# Design review: a nanobody against archaeal Rpo11

The binder covers a patch of the archaeal DNA-directed RNA polymerase subunit Rpo11 where a helix runs through a short loop into a strand. The surface mixes charged side chains, many of them acidic, with hydrophobic ones. None of the binders here has been made or assayed, so every structure and outcome is a computed prediction.

Target sequence: MELQLLDKDKDSIRIQLLDADMTLVQPIINELIKDEGVDEVRHITGHPELDLPVLSIKVNNGKPQTALKRAAKTLSNEYKEALENLK

Starting nanobody (VHH): QLQLVESGGGLVQAGGSMRLSCAASGTVDTHAMGWHRQAPGKQRELVARIGERWIRYDDSVKGRFTISRDNTKNTVYLQMNSLKVEDTAVYYCAAIVFTQTGKSIRRTEYWGQGTQVTVSS

The predicted pose of the binder on its target:
């Protein structure tokens, strides 16, 4: 999944999720809201054929891109553990 | 609507121990729970907070206080050891809930009534 920065403020970012499946966005949101520093997550979808999903993240501490990186890392580890349990 | 009920406060000698409990009632899952305190004439300050993937302590209580949460995630505990007179305060339970309004998921905080902890020398 590739990301494109659309907008950046002191405590928030807006990113476009390139080639993202809509079913992948909800797990990322679920991990973000578990982060201590995250105040708000907004998910914007446009036309499925023309628009890619946009994710907006606002934080109260640190940088929003760091929060996203932590969420992505945690999710990757959870999927790895889930595959091992299916053996 | 979430309601928080604190218990366990009271009077204790310096060097002693005390355990605070806070139960959340309602239909909303909490993402984090914790404790703040307010001494007379001071601002309310964080003591400890526990989320699913993190624990935070104020530096003044590290090594002396331990926060924990039961498996139901509806009750949080604060074990306070080696208590000092400076720990005298009203201790407030707080809970963090994320609520969805349209496409936004926002942090909301709920507060309990507070419980008095008095540490005498």
């Amino acid at each position: 999944m590739e990301l494109q920065l659309l907008d950046k403020d002191k405590d928030s970012i807006r990113i476009q999720l390139l080639d993202a499946d809509m079913t992948l966005v909800q797990p990322i949101i679920n991990e973000l809201i578990k982060d201590e520093g995250v105040d708000e997550v907004r998910h914007i979808t446009g036309h499925p054929e023309l628009d890619l999903p946009v994710l907006s993240i606002k934080v109260n501490n640190g940088k929003p891109q760091t929060a996203l990186k932590r969420a992505a890392k945690t999710l990757s580890n959870e999927y790895k553990e889930a595959l091992e349990n299916l053996k | 609507q979430l309601q928080l009920v604190e218990s366990g406060g009271g009077l204790v000698q310096a060097g002693g121990s005390m355990r605070l409990s806070c139960a959340a009632s309602g239909t909303v899952d909490t993402h984090a729970m914790g404790w703040h305190r307010q001494a007379p004439g001071k601002q309310r300050e964080l003591v400890a907070r526990i989320g699913e993937r993190w624990i935070r302590y104020d530096d003044s209580v590290k090594g002396r206080f331990t926060i924990s949460r039961d498996n139901t995630k509806n009750t949080v505990y604060l074990q306070m050891n080696s208590l000092k007179v400076e720990d005298t305060a009203v201790y407030y339970c707080a809970a963090i809930v994320f609520t969805q309004t349209g496409k936004s998921i926002r942090r909301t905080e709920y507060w309990g009534q507070g419980t008095q902890v008095t540490v005498s020398s």

Numbering is sequential along each chain and follows no antibody scheme. At the start, the binder's CDR1 touches target I33, its CDR2 sits around target K34 and E36, and its CDR3 pairs with the target strand from D39 to H43. Each candidate is made from the current lead and compared with it.

## 1. Positions 53 and 54

Mutating R to N at position 53 and W to P at position 54 is likely a setback for predicted binding. In the lead's CDR2, R53 forms salt bridges with target E31 and E78, though it lies near the like-charged K34. Binder W54 hydrogen bonds to the backbone of target K34 and rests against E36.

The candidate cannot be placed reliably on the target. Lost charge, the missing ring or proline's backbone constraint could each contribute. The starting design remains the lead.

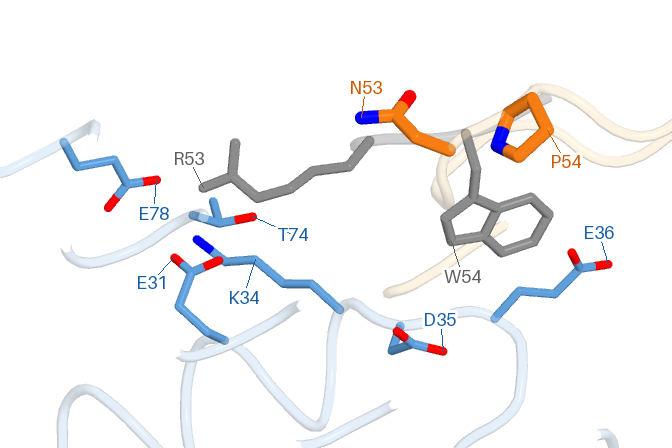
R to N at position 53 and W to P at position 54, overlaid on the earlier pose, with old side chains gray, new ones orange and target E31, K34, E36 and E78 blue. Only one of the repeated predictions is pictured each time, with dashes for its possible hydrogen bonds; the text follows the consensus of the predictions, so the two can differ.

## 2. Positions 104 and 106

Predicted consequence of S to L at position 104 and R to S at position 106: preserved binding. In CDR3, L104 gives up serine's hydrogen bond to target E40 and lies against both E40 and R42. Binder S106 still touches E40 but cannot form arginine's salt bridge. Either the added packing offsets the polar losses or those bonds matter little. Neither mutation is kept.

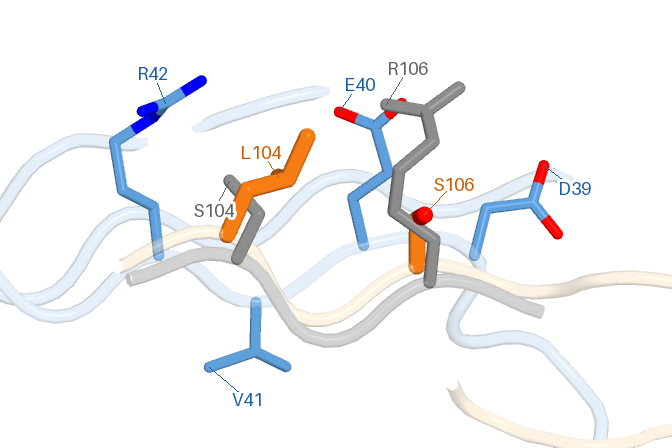
S to L at position 104 and R to S at position 106, beside target D39 through R42.

## 3. Position 105

Note: I to W at position 105 is expected to strengthen the complex with the target greatly. This CDR3 residue keeps its backbone hydrogen bond with target V41, and the indole now reaches I29 and I33 on the target helix. Elsewhere, binder F98 gains contact with target V38 and D39, while binder R106 stops packing against E40.

The large ring probably covers hydrophobic surface that isoleucine leaves open, letting one residue hold both strand and helix. This candidate becomes the current lead.

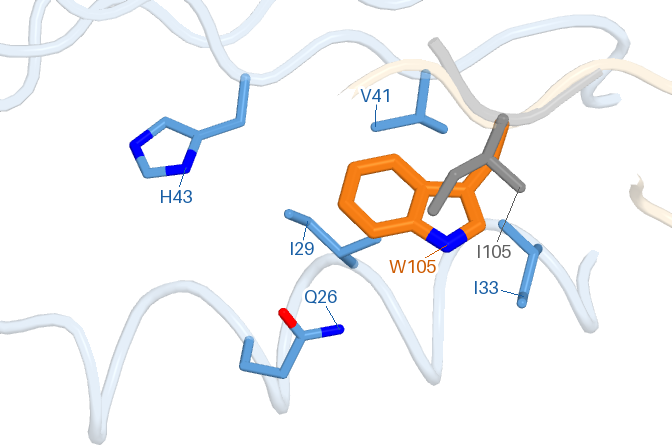
I to W at position 105, with target I29, I33 and V41.

## 4. Positions 56 and 106

Mutating R to P at position 56 and R to G at position 106 is likely a major setback for modelled binding. In the lead, these arginines form salt bridges with target E36 and E40, respectively. No dependable bound structure emerges without them. Both mutations remove positive charge facing an acidic surface and alter backbone flexibility, and their effects cannot be separated. The lead stands.

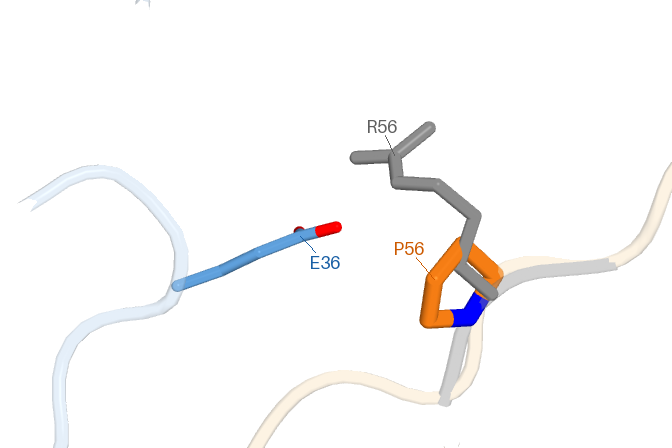
R to P at position 56, overlaid on the earlier pose near target E36.

## 5. Positions 31 and 54

Computed consequence of H to N at position 31 and W to T at position 54: greatly weakened binding. In the lead, H31 of CDR1 hydrogen bonds to the backbone of target I33 and touches I33 and K34, while binder W54 engages the K34 backbone and E36.

The candidate's placement is too uncertain to assign contacts. Threonine seems too short to do tryptophan's job, but this pair alone cannot show which mutation is responsible. It is set aside.

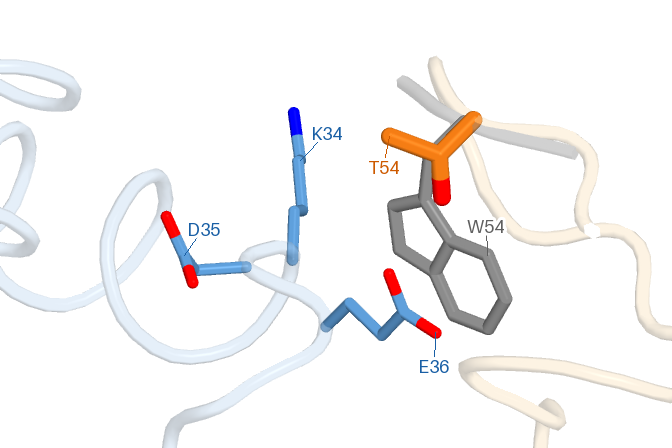
W to T at position 54, overlaid on the earlier pose near target K34, D35 and E36.

## 6. Positions 105 and 107

Note: W to I at position 105 with R to Q at position 107 is expected to weaken the complex severely. The first mutation removes the ring lying on target I29 and I33. The second removes the charge of R107, which in the lead forms a salt bridge with target D39, pairs with its backbone and hydrogen bonds to the backbone of E36.

The binding mode is unresolved. Candidate 3 suggests that losing tryptophan is costly enough alone, so glutamine's share is unknown. The lead is unchanged.

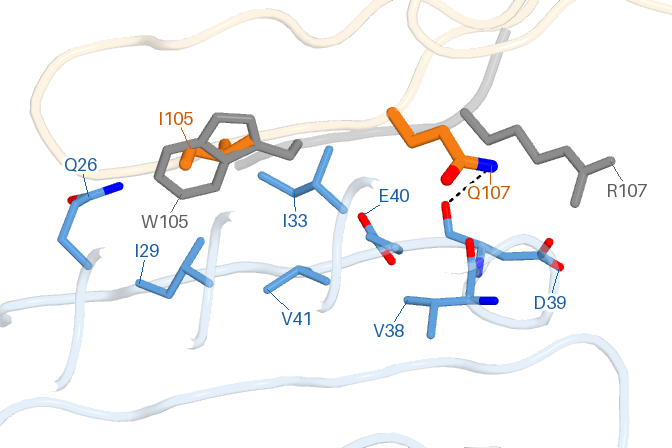
W to I at position 105 and R to Q at position 107, with target I29, I33, D39 and V41.

## 7. Position 31

H to N at position 31, on its own, is likely an improvement in predicted binding. Asparagine keeps the hydrogen bond to the backbone of target I33 and sheds histidine's packing against I33 and K34. A compact amide may make that bond with less crowding, although the contacts do not establish why it helps. The result also points to threonine at position 54 as the problem in candidate 5. N31 is carried forward.

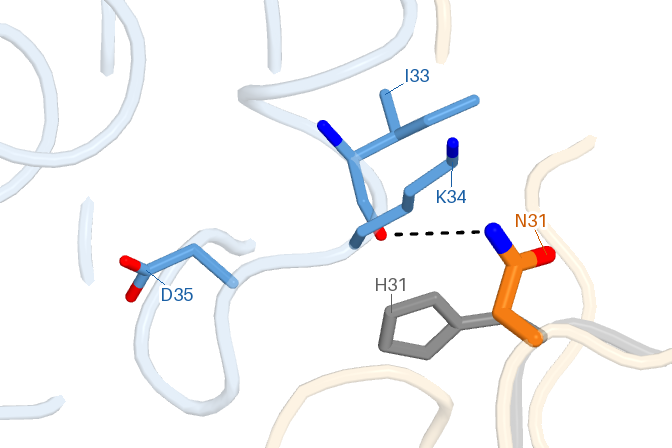
H to N at position 31, beside target I33, K34 and D35.

## 8. Positions 31 and 56

Predicted consequence of N to Q at position 31 and R to N at position 56: weakened binding. The longer Q31 leans on target I33 but loses the hydrogen bond to its backbone. In CDR2, N56 offers target E36 a neutral hydrogen bond in place of arginine's salt bridge and packing. Either loss could explain the decline, and neither mutation is retained.

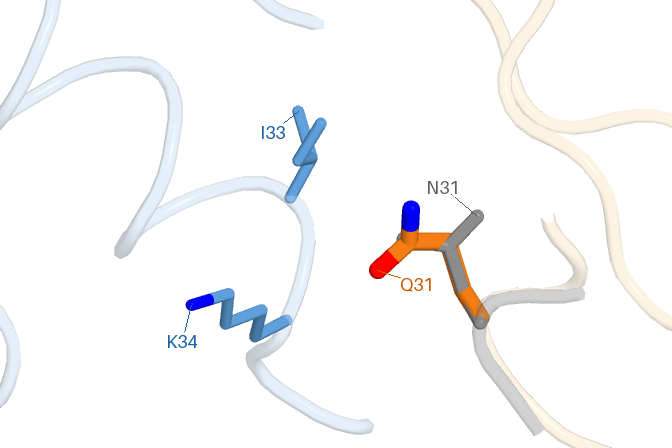
N to Q at position 31, beside target I33 and K34.

## 9. Position 98

Note: F to Y at position 98 is expected to weaken the complex substantially. In CDR3, F98 sits against target I33, V38 and D39. Tyrosine keeps I33 and V38, loses D39 and adds a hydrogen bond to the V38 backbone. Binder R53 also gains contact with target T74, and binder R107 bonds to the backbone of target E36.

These contacts do not readily explain so large a loss. The hydroxyl may cost more to strip of water than its new bond repays. F98 stays.

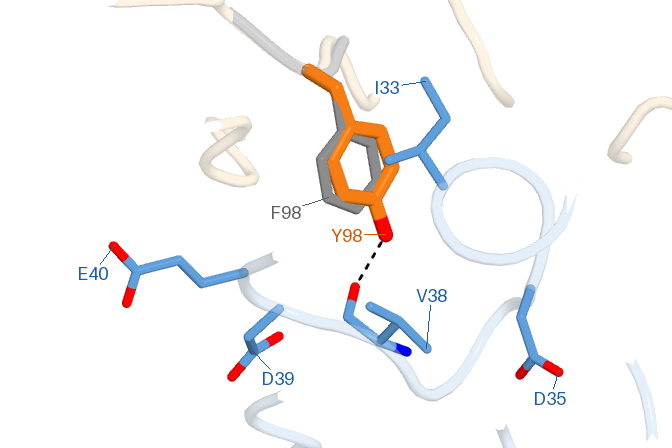
F to Y at position 98, with target I33, V38 and D39.

## 10. Position 54

W to Y at position 54 is likely a large setback for computed binding. Tryptophan bonds to the backbone of target K34 while lying against E36, and the tyrosine variant finds no trustworthy placement. Tyrosine is also aromatic and can donate a hydrogen bond, so the site appears to depend on the particular shape of the indole or the position of its NH. The lead keeps W54.

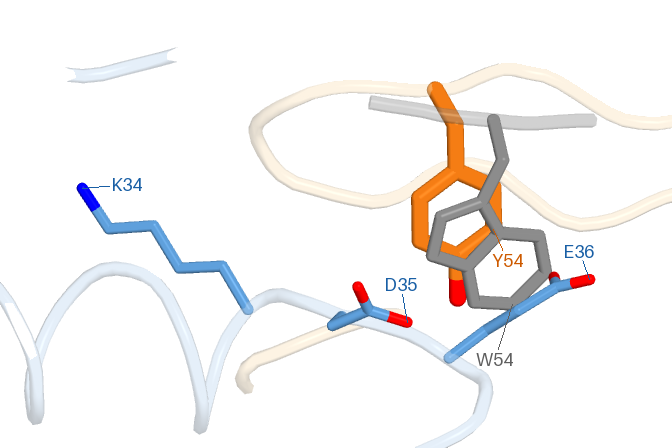
W to Y at position 54, with target K34, D35 and E36.

## 11. Positions 30 and 104

Modelled consequence of T to I at position 30 and S to T at position 104: strengthened binding. Position 30, in CDR1, has no persistent target contact before or after. At position 104, serine's hydrogen bond to target E40 gives way to threonine packing against E40 and R42.

Threonine's branched side chain favors strand conformations and may suit this paired stretch of CDR3. However, I30 could act indirectly through loop shape, so the credit belongs to the pair. Both enter the current lead.

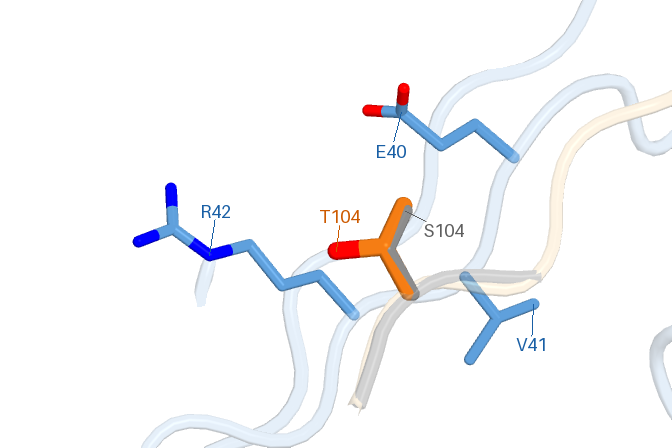
S to T at position 104, beside target E40, V41 and R42.

## 12. Position 28

Note: V to L at position 28 is expected to leave the complex essentially unchanged. Neither side chain makes lasting contact with the target from this CDR1 position, which plausibly explains why a slightly larger hydrophobic residue makes little difference. V28 is retained.

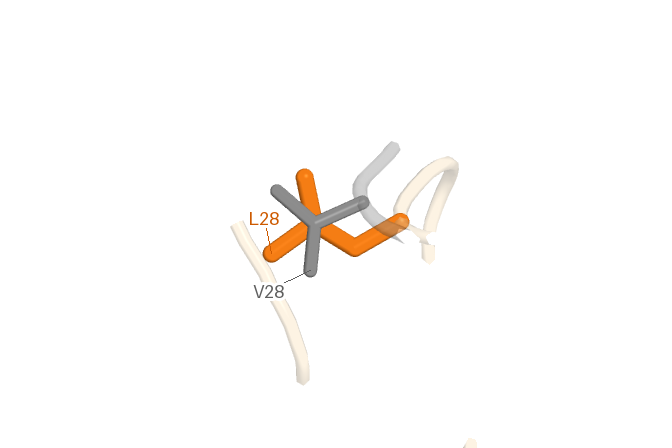
V to L at position 28, with no target residue near enough to be drawn.

## 13. Position 103

K to Q at position 103 is likely a wash for predicted binding. Both residues pair backbone to backbone with target H43 and rest against it. Lysine also touches and hydrogen bonds to target T45, whereas glutamine makes a further hydrogen bond to H43. With the CDR3 strand pairing intact, the polar contacts seem interchangeable and the charge dispensable. The lead keeps K103.

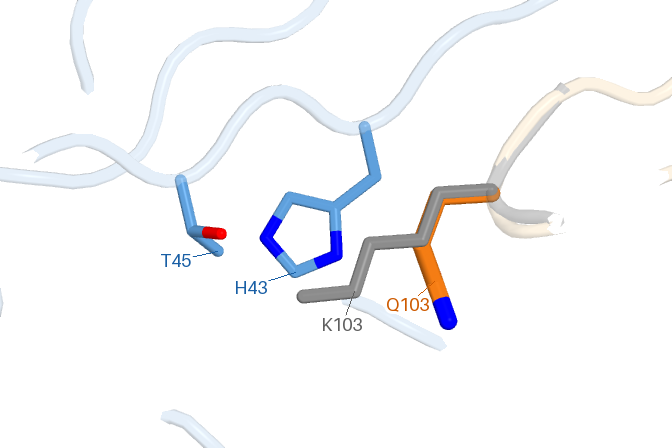
K to Q at position 103, with target H43 and T45.

## 14. Position 105

Predicted consequence of W to P at position 105: sharply weakened binding. In the current lead, W105 contacts target I29 and pairs with the V41 backbone. Proline touches I29, I33 and V41, but it has no backbone NH, and the hydrogen bond disappears.

Binder K103 also loses its backbone bond to target H43, and binder F98 leaves target V38 and D39. New hydrogen bonds from binder Q100 to target Q26 and from binder T104 to the H43 backbone apparently cannot offset the disrupted pairing. W105 stays.

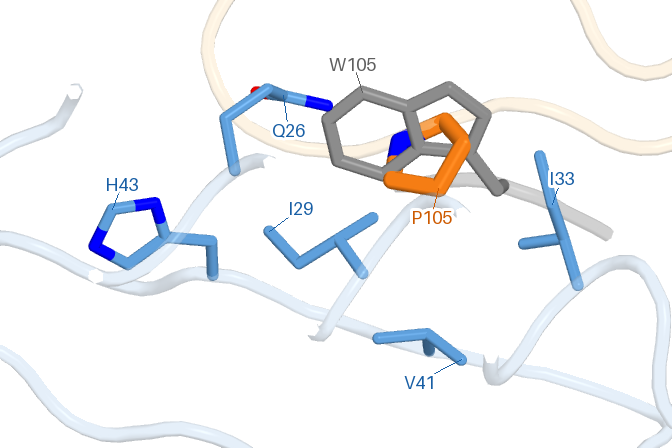
W to P at position 105, with target Q26, I29, I33, V41 and H43.

## 15. Position 98

Note: F to Y at position 98, now in the lead carrying I30 and T104, is expected to weaken the complex. Tyrosine again trades contact with target D39 for a hydrogen bond to the V38 backbone. Binder W105 gains contact with target I33, and binder R107 bonds to the backbone of target E36. The penalty is milder than in candidate 9, but its recurrence suggests that a hydroxyl fits poorly here. The mutation is dropped.

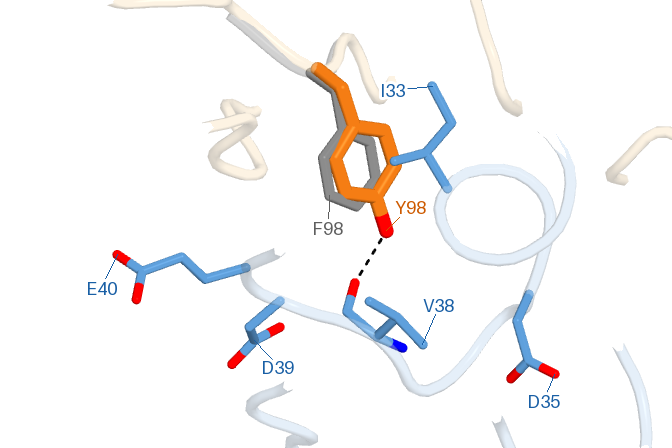
F to Y at position 98, beside target I33, V38 and D39.

## 16. Position 107

R to S at position 107 is likely a severe setback for modelled binding. In the lead, R107 lies against target D39 and pairs with its backbone at one end of the CDR3 strand. The serine variant cannot be positioned with confidence. Serine could in principle make the same backbone bond, so arginine's length or its charge near the acidic D39 probably matters. The lead is unchanged.

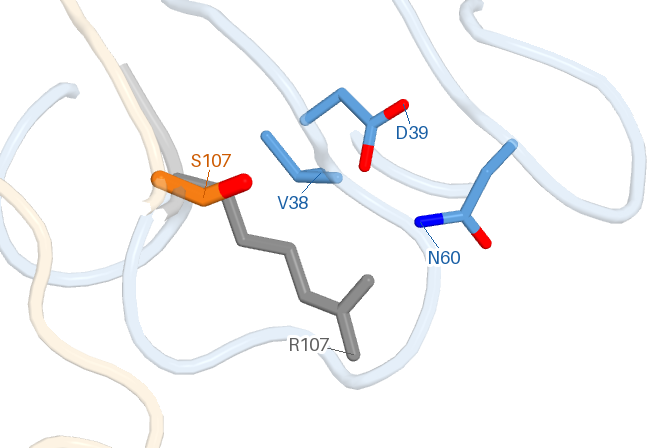
R to S at position 107, overlaid on the earlier pose near target V38, D39 and N60.

## 17. Position 54

Computed consequence of W to R at position 54: much weaker binding. Arginine loses the hydrogen bond to the backbone of target K34 and only grazes E36, despite their opposite charges. Binder R49 forms a salt bridge with E36, and binder W105 and R106 gain packing against target I33 and E40, respectively, without rescuing the result. As with tyrosine, the likely deficit is the indole's particular fit. W54 remains.

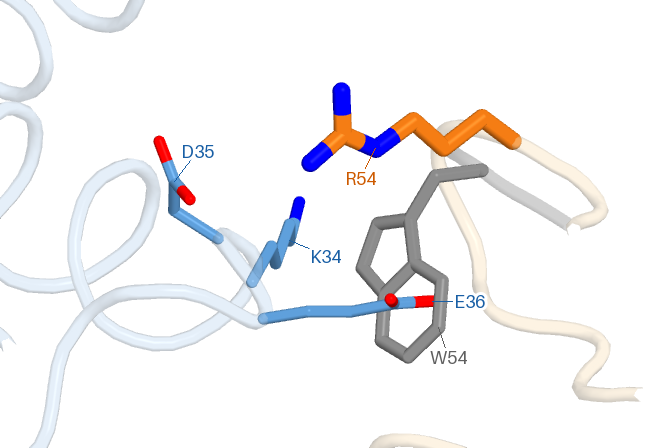
W to R at position 54, with target K34, D35 and E36.

## 18. Position 98

Note: F to V at position 98 is expected to weaken the complex greatly. Phenylalanine spans target I33, V38 and D39, while valine yields no reliable bound arrangement. Hydrophobic character alone appears insufficient. Taken with the tyrosine results, this suggests that the site needs the reach of a ring without a polar tip. The lead keeps F98.

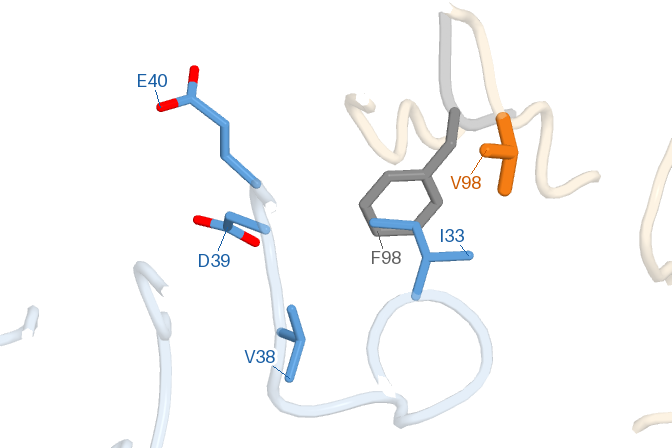
F to V at position 98, with target I33, V38 and D39.

## 19. Position 105

W to Y at position 105 is likely a wash for predicted binding. Tyrosine preserves the contact with target I29 and the backbone bond with V41, and adds a hydrogen bond to target Q26. Unlike isoleucine or proline, it seems to supply both aromatic reach and normal strand pairing. With no clear gain, the lead keeps W105.

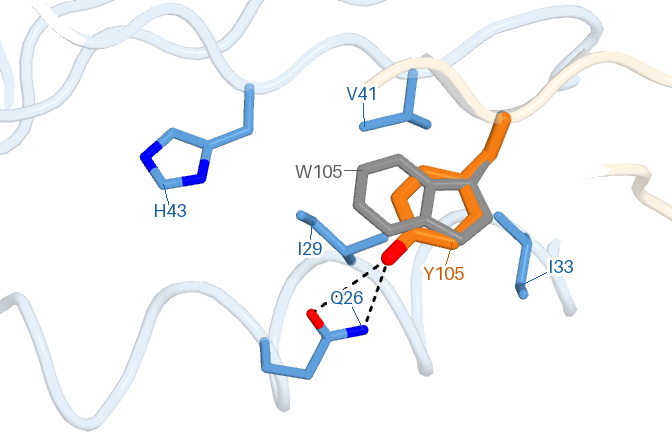
W to Y at position 105, with target Q26, I29 and V41.

## The resulting design

The best design overall is candidate 11, predicted to bind far better than the start and with a confidently modelled interface. It carries T to I at position 30, H to N at position 31, S to T at position 104 and I to W at position 105.

Final sequence: QLQLVESGGGLVQAGGSMRLSCAASGTVDINAMGWHRQAPGKQRELVARIGERWIRYDDSVKGRFTISRDNTKNTVYLQMNSLKVEDTAVYYCAAIVFTQTGKTWRRTEYWGQGTQVTVSS

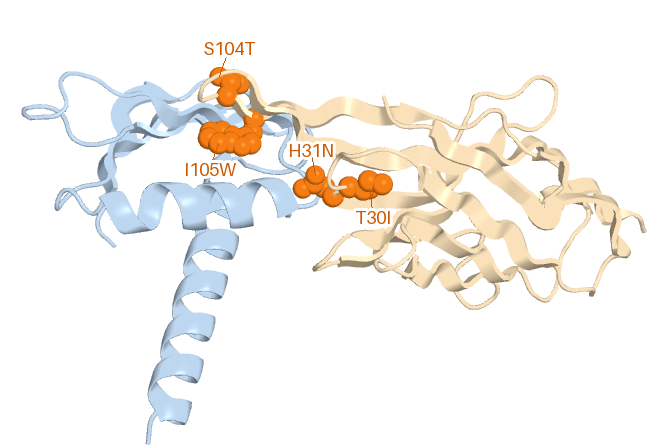
The whole final complex, with the target pale blue, the binder pale orange and side chains that differ from the start as orange spheres.

## What this target wants from a binder

The predictions favor a CDR3 whose backbone pairs with target H43, V41 and D39 through binder positions 103, 105 and 107. Position 105 does best with a large aromatic, W or Y, reaching target I29. Position 98 favors F against target I33, V38 and D39, and position 107 favors R beside D39.

In the other loops, the predictions favor W at position 54 and the compact N at position 31, bonding to the backbones of target K34 and I33, respectively. Binder E52 pairs with target K34 but is never varied. Binder R53 and R56 meet acidic partners and seem worth keeping, while I30 and T104 help together, although the evidence for all four comes from paired mutations.

There appears to be room for change in the side chains at positions 28 and 103, and possibly 104 and 106. The predictions argue against P or I at position 105, Y or V at 98, S at 107, and every replacement tried for W54.